Designing a minibinder against a DUF1801 domain-containing protein

The target was a DUF1801 domain-containing protein from Bacteroidota.

Target sequence: MTEQYSIKVDEYIEKSPDFAKPILTYLREMIHEVCPDAEETIKWKFPTFMYKGKILCSITSFSSIAALDSGFIRK

Starting binder: PEEKIAIKIIEKVLKFLKKNPKIAKKPLKITKSGYIYSGKIALKIPKPYLKSAFEIIKKFKEDYVIKMINN

Co-folded model of the target and the binder:
Amino acid sequence: MTEQYSIKVDEYIEKSPDFAKPILTYLREMIHEVCPDAEETIKWKFPTFMYKGKILCSITSFSSIAALDSGFIRK
Amino acid sequence: PEEKIAIKIIEKVLKFLKKNPKIAKKPLKITKSGYIYSGKIALKIPKPYLKSAFEIIKKFKEDYVIKMINN
């Protein structure tokens, strides 16, 4: 079973830029407030929140907006 | 039921961004692949939820420029 709080998501946030750490932490906690049964996993190297085996959403931070436009979104 | 939960999450994220303009300095953008982003922070949603997400996002259009980006 997936866990409600995963150490892999902890590690992702720890590796994120300092500006992103409080934002990602806040979003993580807010998602659990909206859905206490949500479980955490990593998909496509991003923290992903699951409910009953279905994906709710994923969160991430980027070092630049150009990465979003060029490779990450274009697929 | 998971779609309603995801939409509620999106709504709360948008309210958070509206209250925190330093985080959302850039226009809010949305893609056909399900990325919703402002600046360097992104939320990705499953494509089936995209239409419902647009309804919620349009309600916040007063403070954001919403653009559909191909791909």

Every statement about binding here rests on a computed assessment of a modelled interface, so neither structures nor outcomes were measured.

Trial 1 made the binder swaps I7E+P27N+Y37F+V65K and scored level with the starting design, which remained the baseline. Without its hydroxyl, the ring at position 37 in strand 2 still lay against target L68, but traded target I65 for F62. The other swapped positions had no stable contact with the target before or after, which may be why they tolerated polar side chains.

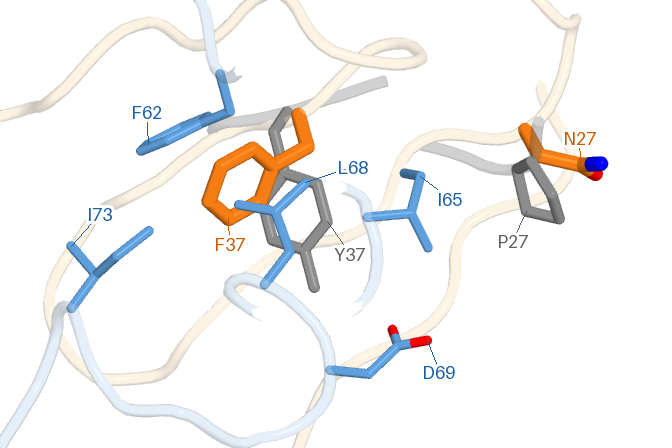
Binder swaps Y37F and P27N with target F62, I65, L68 and D69; in the close-ups, old side chains are gray, new ones orange and target residues blue. The close-ups each come from a single predicted structure, whose polar contacts are dashed; only those that persist from model to model count as bonds in the text.

Trial 2, E2R+K8R+I9L+T31I, was predicted to bind far more weakly than the baseline. The binder could no longer be placed reliably, leaving only the old contacts as evidence. In helix 1, E2 had formed a salt bridge with target K54, and I9 had sat among target I31, V34, L56 and C57. Charge reversal beside the lysine or a poorer fit of leucine in that hydrophobic patch could have contributed, but neither was tested alone.

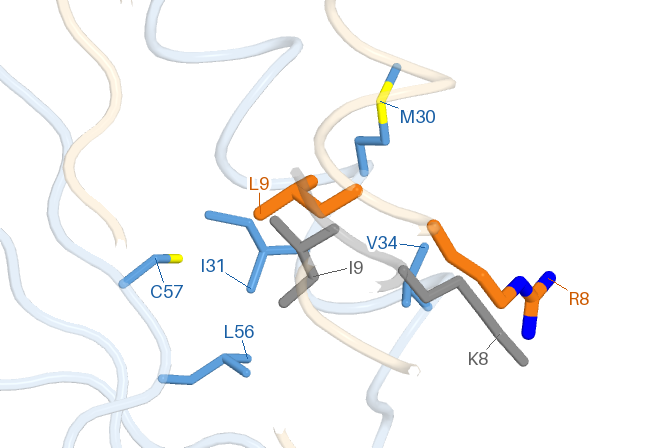
Binder swaps I9L and K8R with target M30, I31, V34, L56 and C57.

In trial 3, E2M+F16M+Y37V+N71I underperformed the baseline in silico. M2 gave up the salt bridge to lie along target Y51, K54 and L56, and M16 reached target L27 as well as Y26. The shorter V37 kept target L68 but lost I65, and I71 lost a glancing contact with target I73. Binder A6 and I9 also came away from target L56 and C57, respectively, so looser packing may have outweighed what the methionines added.

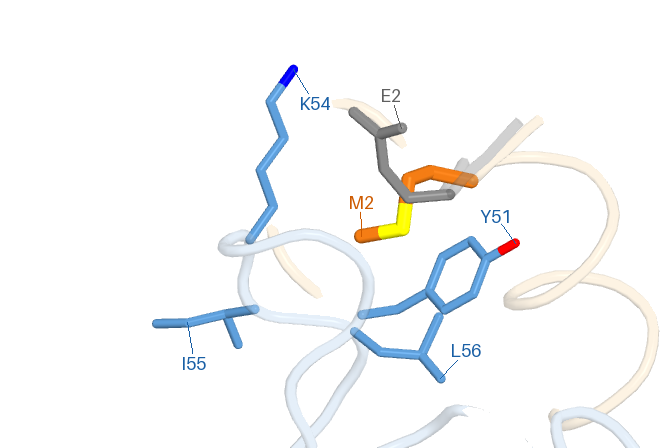
Binder swap E2M with target Y51, K54, I55 and L56.

Trial 4 combined E2L+Y35M+Y37E+K44F and scored below the baseline. F44, in strand 3, kept the backbone hydrogen bond to target S58 and added packing against target F46, S58 and T60. L2 replaced the salt bridge with nonpolar contact, while M35 moved from target F72 to F62. E37 lost target I65 and L68, plausibly because a carboxylate suits those hydrophobic side chains poorly. Helix 1 also shed some packing, so the cost could not be pinned on one swap.

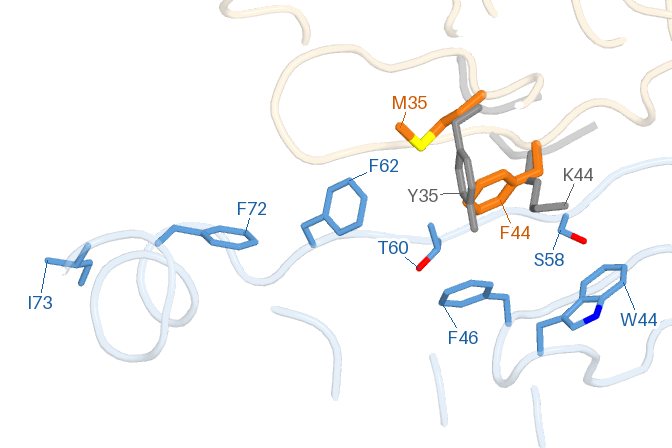
Binder swaps K44F and Y35M with target F46, S58, T60, F62 and F72.

Trial 5, F16M+S33I+K44S, was predicted to diminish binding. M16 lay against target Y26 and L27, the loop residue I33 made no lasting contact, and S44 retained the backbone bond to target S58. Binder K40 stopped packing against target F62, but these small changes did not clearly explain the result.

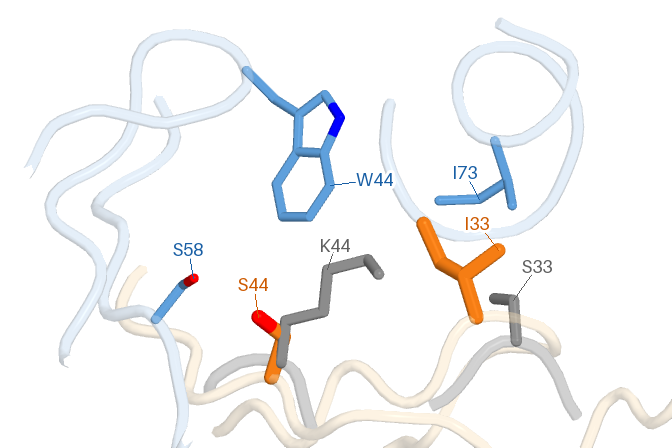
Binder swaps K44S and S33I with target W44, S58 and I73.

With K8M+I41Y+P46V, trial 6 scored far below the baseline. M8 and V46 kept their predecessors' partners, target V34 and I55. In strand 3, Y41 touched target F19 and A20 in addition to I23 and S61, while binder A6 lost target L56. The contacts did not account for so large a drop. A bulky ring may have crowded the strand, or removing proline may have loosened the loop after it.

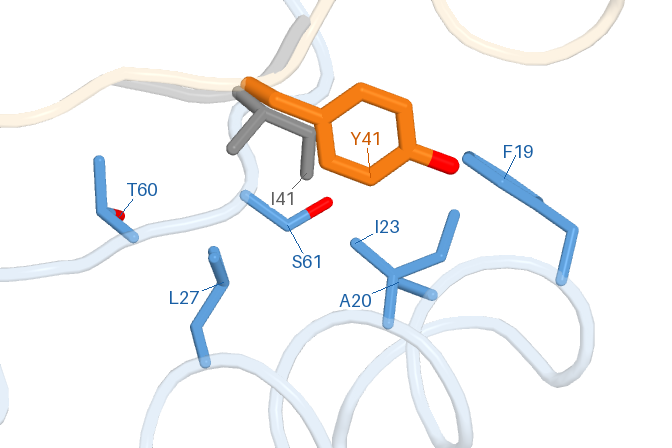
Binder swap I41Y with target F19, A20, I23 and S61.

Trial 7 introduced S33G+K40R+A42Y and underperformed in silico. R40, in the loop before strand 3, held the backbone bond to target F62 but lost both packing and a hydrogen bond with target S63. Y42 stayed backbone-bonded to target T60, though it now leaned on T60 whereas alanine had touched target F62. G33 remained out of contact. One reading was that a large side chain at position 42 disturbed the fit along the target's strand.

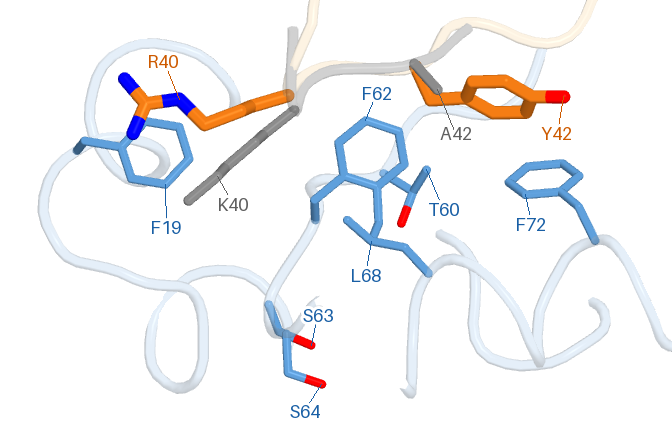
Binder swaps K40R and A42Y with target F19, T60, F62 and S63.

Trial 8, E2I+A6I+V13Y, was predicted to bind more tightly and became the new baseline. All three swaps lay in helix 1. I2 exchanged the salt bridge for packing against target K54 and L56, and I6 brought a larger hydrophobic side chain to that same leucine. Y13 kept target L27 but lost M30. Elsewhere, binder F16 gained target I23, and binder Y49 lost its hydrogen bond to the backbone of target I55. Better burial of target L56 was a plausible cause, although the swaps were not separated here.

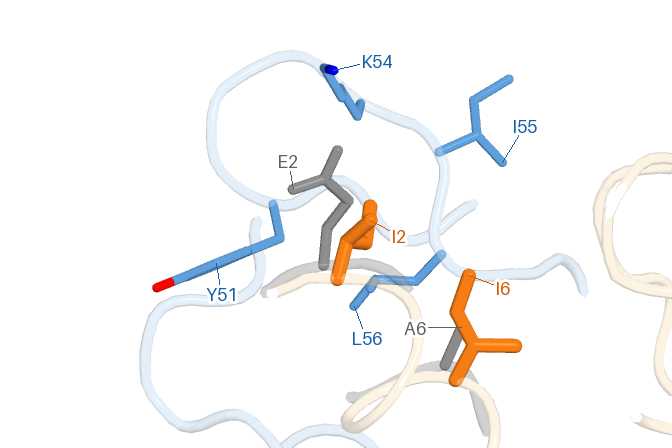
Binder swaps E2I and A6I with target Y51, K54, I55 and L56.

Trial 9 added S33G+A42P+L43K to this baseline and scored far below it. The binder adopted a different pose, with P42 no longer touching target T60 or F62 and K43 away from target C57. Proline lacks the amide hydrogen used in strand pairing, and lysine put a charge where leucine had been packed. Either could have undone the pairing of strand 3 with the target.

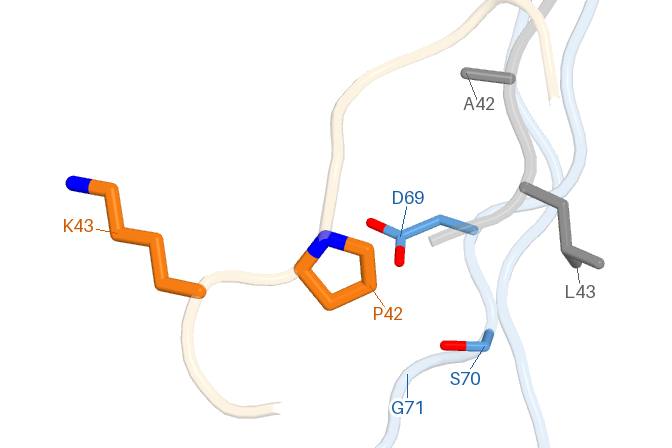
Binder swaps A42P and L43K, with the old binder laid onto the new pose, and target D69, S70 and G71.

In trial 10, I2E+I5L+Y37R left predicted binding essentially unchanged and was not carried forward. E2 only grazed target Y51, K54 and L56, while L5 kept the isoleucine's partners and added target V34. R37 touched target F62 but no longer I65, and binder Y35 lost target L68. Unless the other swaps compensated, restoring glutamate cost little, suggesting that I2 alone had not driven the gain in trial 8.

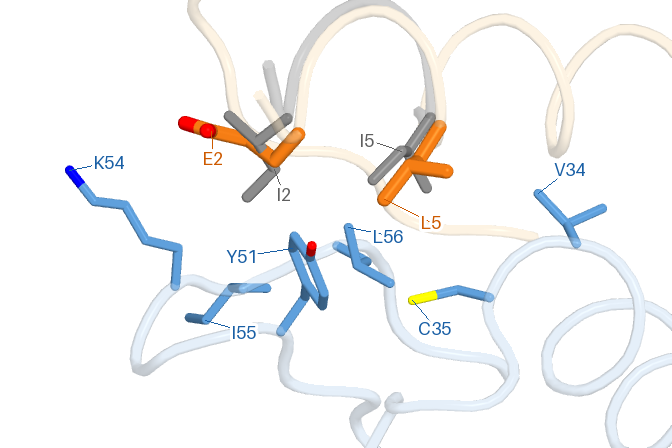
Binder swaps I5L and I2E with target V34, C35, Y51, K54 and L56.

Trial 11, I2E+Y37F+Y64F, performed on a par with the baseline in silico, so the baseline stood. E2 recovered its salt bridge with target K54, F37 lay against target I65 and L68, and F64 stayed outside the interface. Binder K29 gained a salt bridge with target D69 and binder I41 reached target L24, while binder K40 lost packing against target F62. Position 2 appeared able to use either charge pairing or hydrophobic contact.

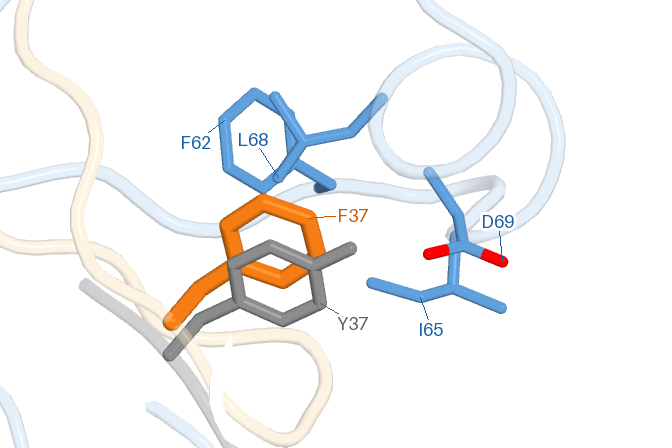
Binder swap Y37F with target F62, I65, L68 and D69.

Trial 12 tested F16Y+T31V+L43E+I69F, which was predicted to diminish binding sharply. The binder shifted on the target: E43 lost target C57, and Y16 kept target Y26 but not I23 or L27. Binder Y35 left target F46 and L68, and the backbone bond between binder K40 and target F62 broke. Positions 31 and 69 made no stable contact either way. As in trial 9, a charge replacing L43 was a likely, though unisolated, cause.

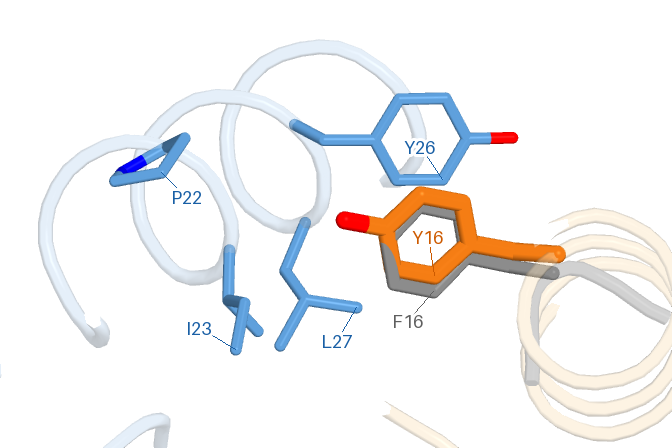
Binder swap F16Y with target P22, I23, Y26 and L27.

Trial 13, K8F+Y35L+Y37H+A42L, was predicted to bind more weakly. The strand 2 tyrosines had covered target F46, L68, F62 and I65, whereas neither L35 nor H37 held a contact, perhaps for lack of reach. L42 kept its backbone bond but, like Y42 earlier, rested on target T60 instead of F62. F8 simply took over the lysine's contact with target V34.

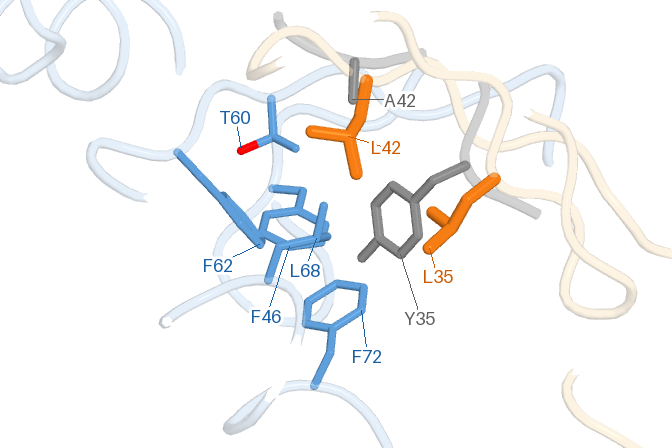
Binder swaps A42L and Y35L with target F46, T60, F62 and L68.

In trial 14, I9V+F16L+Y35F scored about the same as the baseline and was not kept. V9 held target M30, I31 and V34 but fell short of L56 and C57. L16 lost target I23 while keeping Y26 and L27, and F35 kept target F46 but lost L68. These sites seemed to tolerate modest trimming when the side chains stayed hydrophobic.

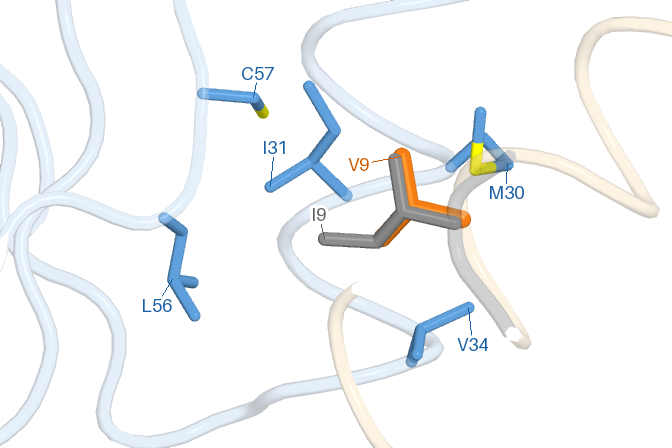
Binder swap I9V with target M30, I31, V34, L56 and C57.

Trial 15, I5Y+I41W+L43T+I45N, underperformed by a wide margin in silico. The binder settled into another pose, in which Y5 still touched target C35 and Y51 but had traded L56 for V34. None of the swapped strand 3 residues engaged the target, although I41 had nestled among target F19, A20, I23 and S61. Added bulk at position 41 and polar groups at 43 and 45 probably spoiled that strand's hydrophobic face.

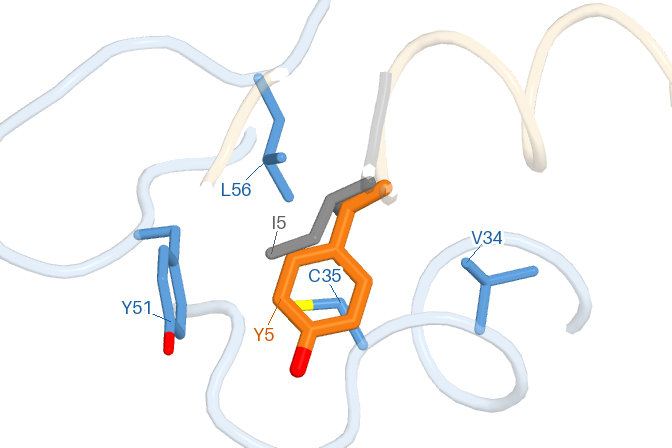
Binder swap I5Y with target V34, C35, Y51 and L56.

Trial 16, Y35W+Y37R+K40R+E55R, was predicted to boost binding and became the baseline. W35 lay against target F46 and T60. R37 packed along target F62 and L68, hydrogen-bonded to the backbone of target I65 and formed a salt bridge with target D69. R40 touched target F19, S63 and I65 and bonded to the target backbone at F62 and S63, while R55, in helix 2, made no stable contact. Y37R had appeared in a neutral set in trial 10 and K40R in a losing one in trial 7, both with less extensive polar contacts. Any benefit from the arginines therefore seemed to depend on their neighbors, possibly W35.

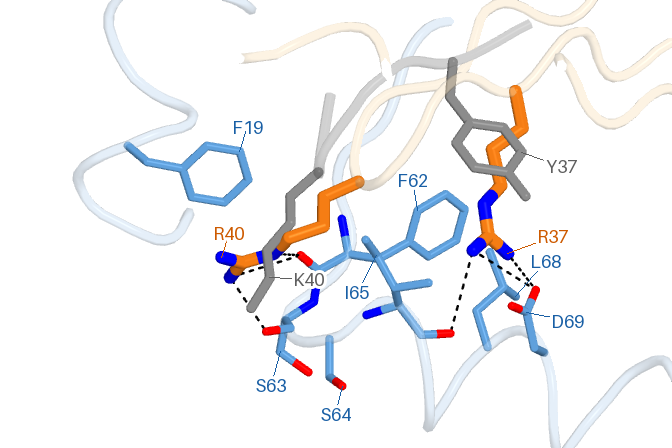
Binder swaps K40R and Y37R with target F19, F62, S63, I65, L68 and D69.

The best design overall carried E2I+A6I+V13Y from trial 8 and Y35W+Y37R+K40R+E55R from trial 16. It had a confidently modelled interface and was predicted to bind far more tightly than the starting design.

Final binder: PIEKIIIKIIEKYLKFLKKNPKIAKKPLKITKSGWIRSGRIALKIPKPYLKSAFRIIKKFKEDYVIKMINN

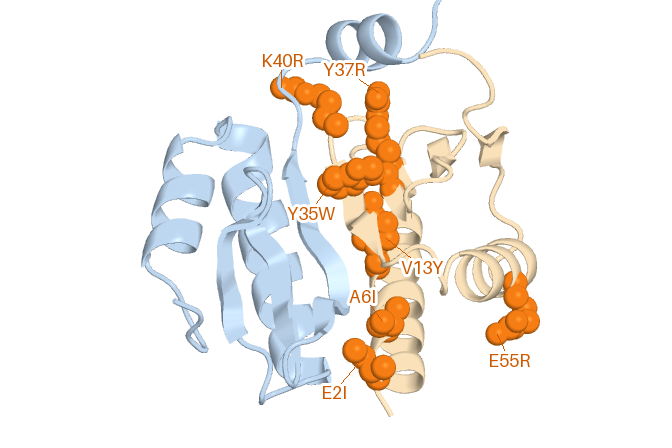
The whole final complex, with the target pale blue, the binder pale orange and side chains that differ from the start as orange spheres.

The predictions favored a binder that paired a strand with the target and packed hydrophobic side chains around that pairing. Binder positions 40, 42 and 44 made backbone hydrogen bonds to target F62, T60 and S58. The best designs kept a small alanine at 42 between the aliphatic I41 and L43. Along helix 1, the predictions favored aliphatic residues at 5, 6 and 9 against the patch around target V34, Y51 and L56, and large, mostly nonpolar ones at 13 and 16 against target I23, Y26 and L27. Position 2 accepted isoleucine or glutamate beside target K54.

On strand 2 and the following loop, the preferred combination was a large aromatic at 35 against target F46, with arginines at 37 and 40 that could pack along their length while reaching target D69 and exposed backbone. The changes to avoid, each seen only alongside other swaps, were charged or polar residues at 43, proline or bulk at 42, large aromatics at 41, and short or acidic side chains at 37. Extra contacts alone did not reliably improve predicted binding, and every design that moved out of the original pose scored far lower.